A methionine at the very start of the target chain marks one edge of this site, which runs across exposed strands to a group of acidic residues. The target is a bacterial protease, possibly a single domain of it, and the binder is a 126-residue nanobody.

Target sequence: MKTALILFADGSEELEAVTVINLLRRGGVTVVFAGLHEGPLRGSRGTVLVPDTTLDDVLDHDYDMVVLPGGQPGTNNLKTDARVLKLVRRMHEADKYVTAICAAPSVLATAGLLDGKHATSFPGSLDPFPKVLREPLAVVEDGKLITSRGPGTAMDFALTLVERLVGHAKRMEVEDGLVR

Starting nanobody: QVQLVESGGGSVQAGGSLRLSCAASGNVSTILTFGWFRQAPGKEREGVAALRVIGSKTYYADSVKGRFTVSLDNAKNTVYLQMNSLKPEDTALYYCAASERFLKSRWSQPGLYDYWGQGTQVTVSA

In silico complex, binder last:
């Protein structure tokens, strides 16, 4: 059984979060959708989502993968939350997948995980981090650090996550079911 | 859909031990909480223990704390209930249940569980 934790803050990009949740679940991954606080959260485009639980409830467990959606102010809310920074550092040190899309790779950079690593992001989001080896690809993998650019690359990102957690054959099965 | 099959029930003298097993099959990745329930004749079904699949949280009814332990073997998709120091009052039909919800304080509410096994009888004699 493979497990993934998807975090969500007020102002997180709901298309990116839901795309990752949906495709990982299609891939047979056990997905926990956790908010930074109790109750409903409003995404960057106004959609109200109710996560499965809160970060506090799940913070001390190891996952096979953590996923950070982008959006603003969602990325800033993730970036300034010490629990989020502690979690991504711990998972990286434990050789687990640590992943982010859109503006959210800047959270990984703030945590000190991207220095000297290949990564991508929403244009401009990694400008404050000159030690990051930026790549203009839809999805960039450097070991178990996986990053992507934005809503338009969310399905490519999620399919890559499926492939790394549960294998190429399952990735192909999930992709076939998307009718694209 | 998820199927749950319990095993390991039986008869034991007071003070003895039993281990119940619950094998889960089907679309098991949708399950976030497993629960054990029991029902004695003439009584309502009551929560015994529960386990969240992710994050090491377990829950126990006060009547079984310190005696019963719930655990999960992810490789086998099997939930266990280790029952030690059994008492005649533990005599009941024991059910495995599963929920697609991430349950917390309401872990003992049967209505929050989506899938149920058929039950396994535990009989504890004096």
């Amino acid at each position: 059984m493979k497990t993934a934790l998807i975090l969500f803050a007020d102002g997180s990009e709901e298309l990116e979060a839901v795309t990752v949740i949906n495709l990982l679940r299609r891939g047979g991954v056990t997905v926990v959708f956790a908010g930074l606080h109790e109750g409903p959260l409003r995404g960057s485009r106004g959609t109200v989502l109710v996560p499965d639980t809160t970060l506090d409830d799940v913070l001390d467990h190891d996952y096979d993968m953590v996923v950070l959606p982008g959006g603003q102010p969602g990325t800033n809310n993730l970036k300034t939350d010490a629990r989020v920074l502690k979690l991504v550092r711990r998972m990286h040190e434990a050789d687990k997948y640590v992943t982010a899309i859109c503006a959210a790779p800047s959270v990984l950079a703030t945590a000190g995980l991207l220095d000297g690593k290949h990564a991508t992001s929403f244009p401009g989001s990694l400008d404050p981090f000159p030690k990051v080896l930026r790549e203009p690809l839809a999805v960039v993998e450097d070991g178990k650090l996986i990053t992507s650019r934005g809503p338009g690359t969310a399905m490519d990102f999620a399919l890559t996550l499926v492939e790394r957690l549960v294998g190429h054959a399952k990735r192909m099965e999930v992709e076939d079911g998307l009718v694209r | 859909q998820v199927q749950l099959v319990e095993s390991g029930g039986g008869s034991v003298q007071a003070g003895g031990s039993l281990r119940l097993s619950c094998a889960a099959s089907g679309n098991v990745s949708t399950i976030l909480t497993f629960g054990w329930f029991r029902q004695a004749p003439g009584k309502e079904r009551e929560g015994v223990a529960a386990l969240r699949v992710i994050g090491s949280k377990t829950y126990y009814a006060d009547s079984v704390k310190g005696r019963f332990t719930v655990s999960l073997d992810n490789a086998k998709n099997t939930v266990y209930l280790q029952m030690n120091s059994l008492k005649p009052e533990d005599t009941a039909l024991y059910y495995c249940a599963a929920s697609e919800r991430f349950l917390k304080s309401r872990w003992s509410q049967p209505g929050l569980y989506d899938y149920w096994g058929q039950g396994t009888q535990v009989t504890v004699s004096a």

All structures here are predicted, and every binding outcome is computed from them rather than measured. Numbering runs sequentially along each chain and follows no antibody scheme.

At the start, the binder's CDR1 meets target G28 and T30 through S29. In CDR2, I54 lies on the strands, while V53 joins framework N74 against target M1. CDR3 places F102 beside target V58, and its K104 forms salt bridges with target E38 and D57.

## Round 1: F102Y

F102Y adds a hydroxyl to the CDR3 ring that rests against target D52, T53 and V58. With this edit, the binder is predicted to hold the target less tightly than the starting design does. The variant cannot be placed reliably, so its contacts are unknown. A polar tip may be costly in this spot, and F102 stays.

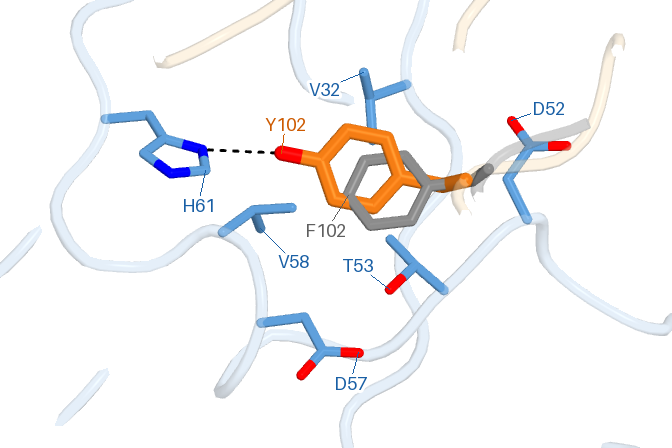
F102Y among target V32, D52, T53, D57, V58 and H61, with the old side chain gray, the new one orange and the target residues blue. Each close-up shows one of several predicted models, with close polar atoms joined by dashes; the description keeps to bonds found in a majority of the models.

## Round 2: G55H

G55H puts a side chain on a CDR2 glycine that only grazes target H61. After the edit, predicted affinity is far lower, and no dependable binding geometry emerges. The loop may need glycine's backbone freedom, or there may be no room for a ring. The glycine is kept.

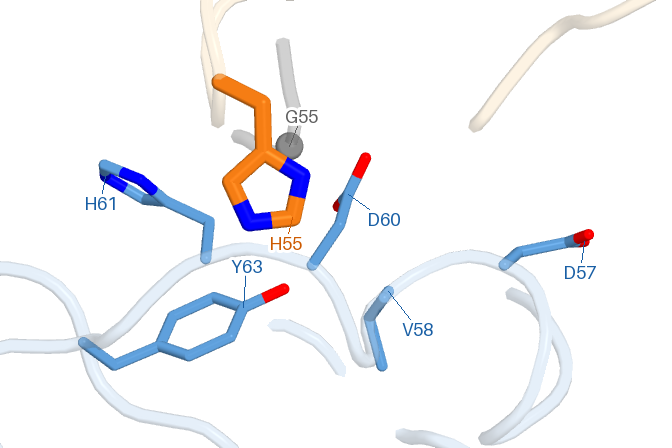
G55H near target D57, V58, D60, H61 and Y63.

## Round 3: S56V

S56V replaces a CDR2 serine that has no lasting contact with the target. The modelled complex is about as tight as that of the working design. Valine finds no steady partner either, which suggests that this position contributes little to the interface. The edit is not carried forward.

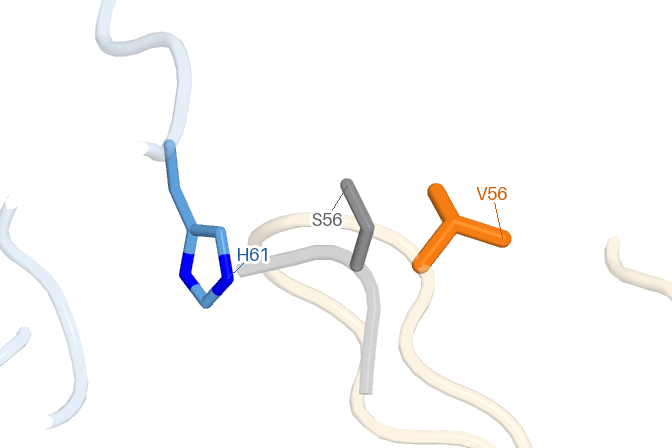
S56V shown with target H61.

## Round 4: I54V

I54V trims one carbon from the CDR2 residue lying against target T3, T30, V32, H61 and Y63. In predicted binding, the variant is improved. Valine keeps target T3, V32 and Y63, and binder L32 in CDR1 now reaches target D52. The smaller side chain probably lets the neighbouring loops settle closer while still covering the nonpolar patch on the strands. I54V enters the working design.

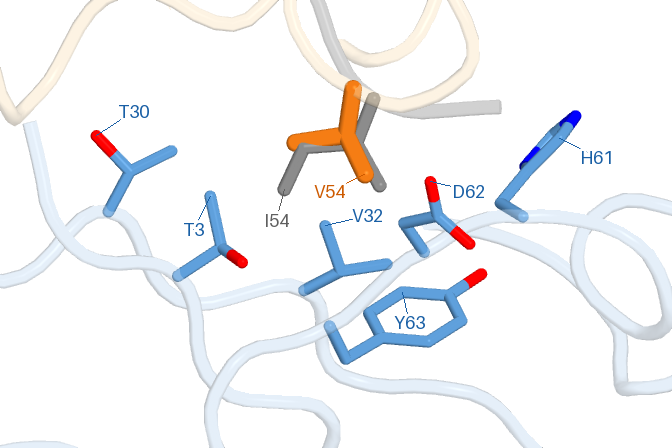
I54V against target T3, T30, V32, H61 and Y63.

## Round 5: F102S

F102S removes the CDR3 ring, which in the working design now touches target V32, D52, T53, D57 and V58. The edit is a large loss for predicted binding and leaves no trustworthy model of the complex. Serine is presumably too small and polar to cover the target valines as phenylalanine does. F102 is retained.

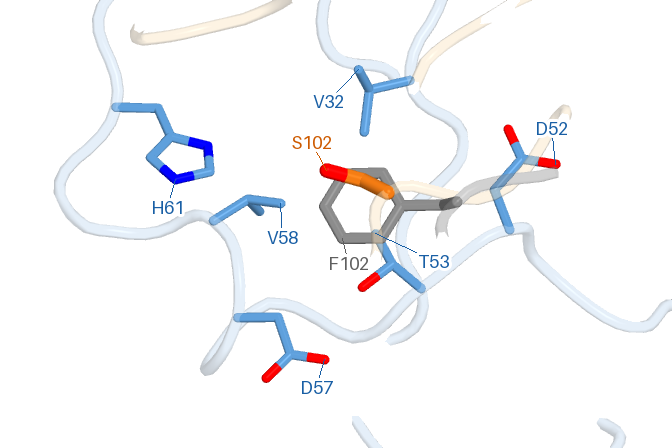
F102S with target V32, D52, T53, D57, V58 and H61.

## Round 6: I31L

I31L moves the branch point of a CDR1 side chain that just brushes target T30. The computed verdict is detrimental. Leucine makes the same faint contact, and binder K104 even gains packing against target D57, so the contacts do not explain the decline. The working design keeps I31.

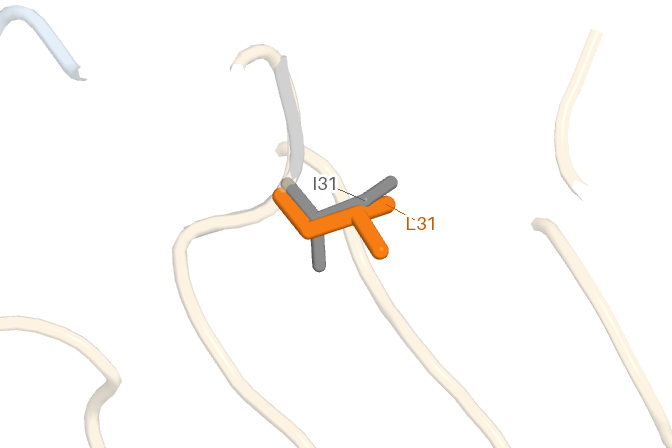
I31L, with no target residue close enough to be drawn.

## Round 7: L32Y

L32Y puts a phenol ring in place of the CDR1 leucine that leans on target D52. With L32Y, the binder is expected to bind less tightly. Tyrosine hydrogen-bonds to target R25 and the backbone of target V31, and lies against target T30 and V31, but it leaves D52. Elsewhere, binder R52 gains a salt bridge with target D57, while binder N74 loses target M1. The ring may shift the binder at a cost that the new bonds do not repay, and L32 stays.

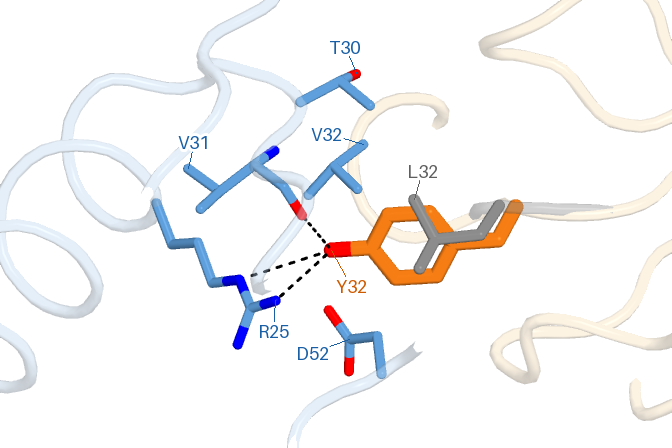
L32Y beside target R25, T30, V31, V32 and D52.

## Round 8: F102Y with V54 in place

F102Y is now made on the design carrying I54V, where the phenylalanine contacts target V32, D52, T53, D57 and V58. After the edit, computed affinity is lower. Tyrosine keeps most of that packing and hydrogen-bonds to target H61, but it loses target D57, and binder S29 loses its backbone hydrogen bond to target T30. Accommodating the hydroxyl seems to disturb the fit as far away as CDR1. Phenylalanine is preferred in both backgrounds and remains.

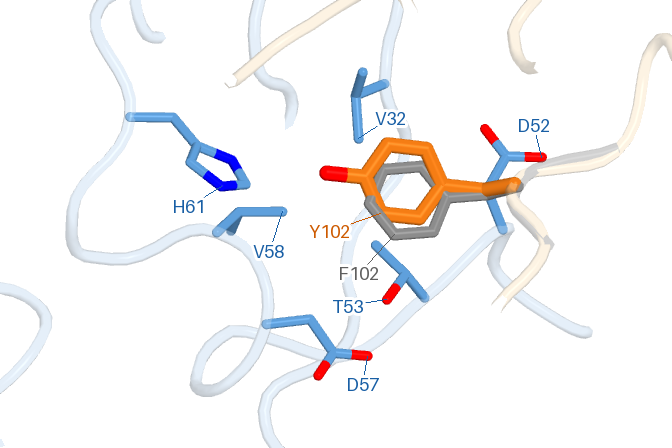
F102Y surrounded by target V32, D52, T53, D57, V58 and H61.

## Round 9: V54L

V54L lengthens the CDR2 side chain seated on target T3, V32 and Y63. The resulting complex is predicted to be much weaker than that of the working design, and its arrangement is uncertain. Valine and isoleucine both branch next to the backbone, whereas leucine carries its bulk farther out, a shape that may fit these strands poorly. V54 is kept.

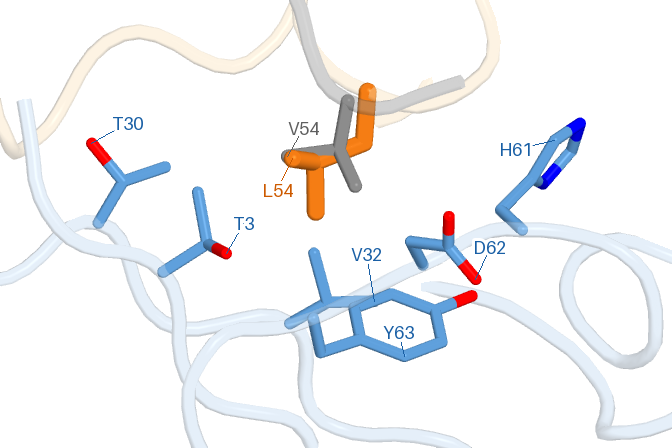
V54L facing target T3, T30, V32, H61 and Y63.

## Round 10: I31R

I31R introduces a long, charged side chain where the CDR1 isoleucine hardly meets target T30. Modelled binding is severely impaired, and there is no reliable pose to inspect. Since leucine also does worse here, isoleucine may matter mainly for holding CDR1 in shape, a job arginine would do still less well. I31 remains.

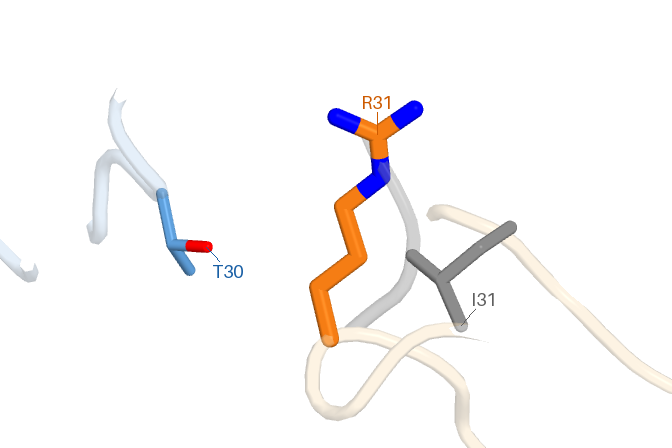
I31R next to target T30.

## Round 11: V53F

V53F enlarges the CDR2 residue that sits against target M1. The edit is a predicted loss for binding. Phenylalanine keeps M1 and extends to target T3 and T30, and binder K104 adds packing on target D57. These added contacts do not account for the result, though the ring might strain the loop beside binder V54. The working design keeps V53.

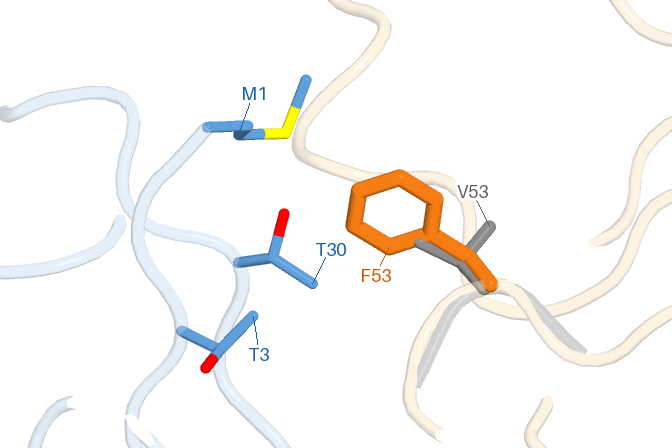
V53F with target M1, T3 and T30.

## Round 12: L32F

L32F places a purely nonpolar ring at the CDR1 position that touches target D52. The prediction is strongly detrimental, with no convincing placement of the binder. Both aromatic replacements do worse than leucine, which points to bulk as the problem. Tyrosine's hydrogen bonds may have offset part of that cost, as phenylalanine's side chain cannot. L32 is retained.

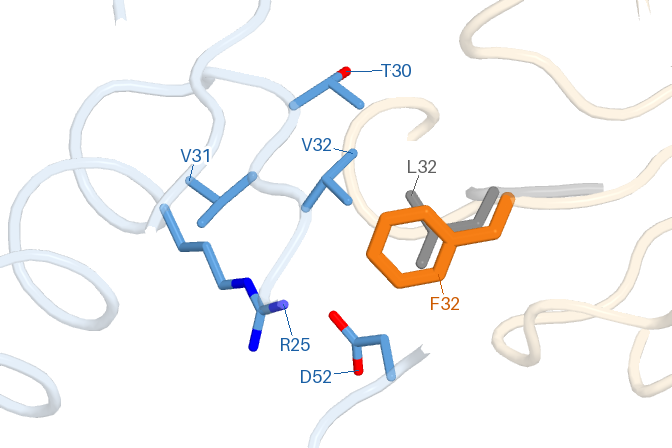
L32F near target R25, T30, V31, V32 and D52.

## Round 13: S29E

S29E changes the CDR1 serine that contacts target G28 and makes a backbone hydrogen bond to target T30. With glutamate, the binder is predicted to bind far less tightly. The G28 contact survives, but the hydrogen bond goes and nothing replaces it. A carboxylate cannot donate hydrogen bonds, so it is probably a poor partner for backbone carbonyls in this target loop. The edit is dropped.

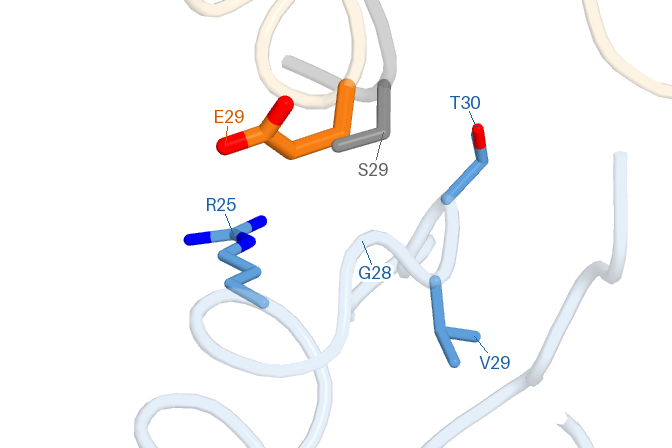
S29E at target R25, G28, V29 and T30.

## Round 14: S29N

S29N gives an amide to the same position, where serine touches target G28 and bonds to target T30. After the edit, predicted affinity is higher. Asparagine also gives up the T30 bond, but it hydrogen-bonds to the backbones of target R25 and V29 and nestles against target G28 and V29. Binder K104 also gains packing on target D57. Unlike glutamate, the amide can donate to the carbonyls left exposed where a helix turns into a loop, which likely explains the difference. S29N joins the working design.

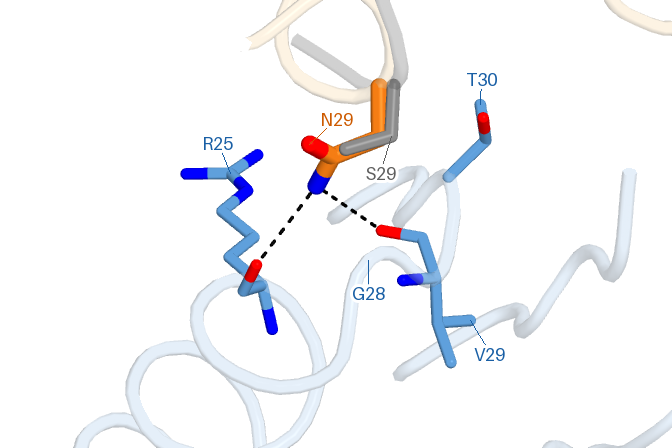
S29N alongside target R25, G28, V29 and T30.

## Round 15: T30L

T30L alters the binder's own T30, a CDR1 residue with no persistent target contact. The variant's complex is modelled as tighter than that of the working design. Leucine lies against target R25, and binder F102 picks up contact with target D57. An arginine has a long nonpolar stem, and leucine plausibly covers it where threonine is too short to reach. T30L is carried forward.

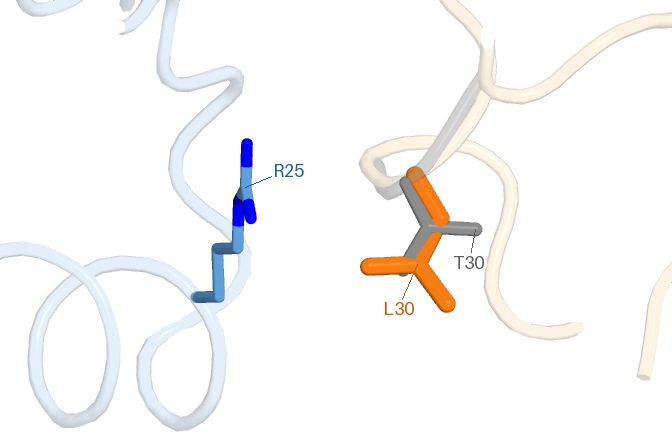
Binder T30L beside target R25.

## Round 16: V54L with N29 and L30 in place

V54L is made on the design with the revised CDR1, in which valine touches target T3, V32, H61 and Y63. Predicted binding is greatly impaired. Leucine trades target H61 for target T30, binder R52 forms a salt bridge with target D57, and binder G55 makes a backbone hydrogen bond to target H61. However, binder V53 and N74 both lose target M1, and binder F102 loses target D57. Leucine appears to lever the binder out of its seat, consistent with the shape mismatch suggested in round 9. V54 stays.

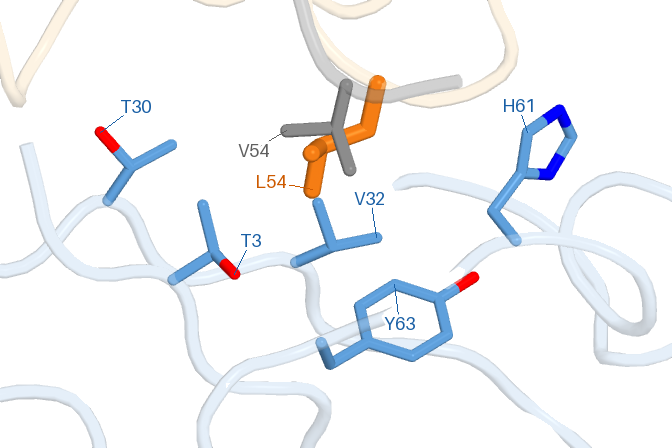
V54L among target T3, T30, V32, H61 and Y63.

## The final design and what the target favors

The best design is S29N+T30L+I54V. It is predicted to bind far better than the starting nanobody, and its interface is modelled with confidence.

Final sequence: QVQLVESGGGSVQAGGSLRLSCAASGNVNLILTFGWFRQAPGKEREGVAALRVVGSKTYYADSVKGRFTVSLDNAKNTVYLQMNSLKPEDTALYYCAASERFLKSRWSQPGLYDYWGQGTQVTVSA

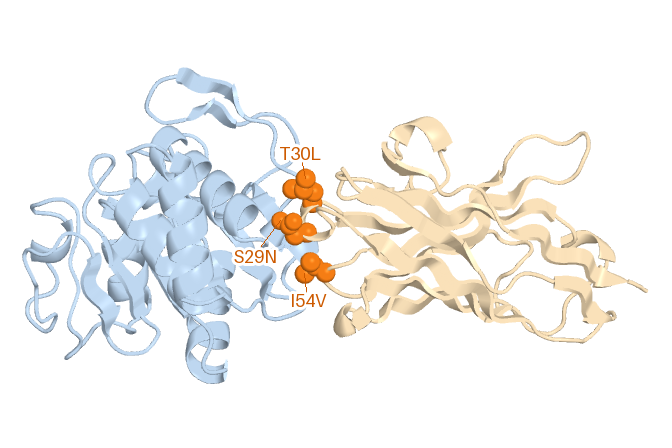
The whole final complex, with the target pale blue, the binder pale orange and the side chains changed by S29N+T30L+I54V as orange spheres.

The predictions favor a nonpolar core of closely matched shapes. Binder position 54 does best with compact, beta-branched valine on target T3, V32, H61 and Y63. Position 102 prefers phenylalanine to tyrosine or serine for covering target V32, D52, T53, D57 and V58. In CDR1, the preference is for a short, neutral hydrogen-bond donor at 29, with asparagine addressing the backbone of target R25 and V29, and for leucines at 30 and 32 against target R25 and D52, respectively.

At the edges, binder V53 and N74 hold target M1, and binder K104 pairs with target E38 and D57. N74 and K104 are never edited, so their value is inferred from contacts alone.

The predictions argue against aromatic rings at binder positions 32 and 53, leucine at 54 and glutamate at 29. They also favor leaving binder I31 and G55 alone, although both scarcely meet the target. Several larger side chains add contacts and still lower predicted affinity, so a new contact is most promising when it preserves the existing fit from target M1 to the acidic patch.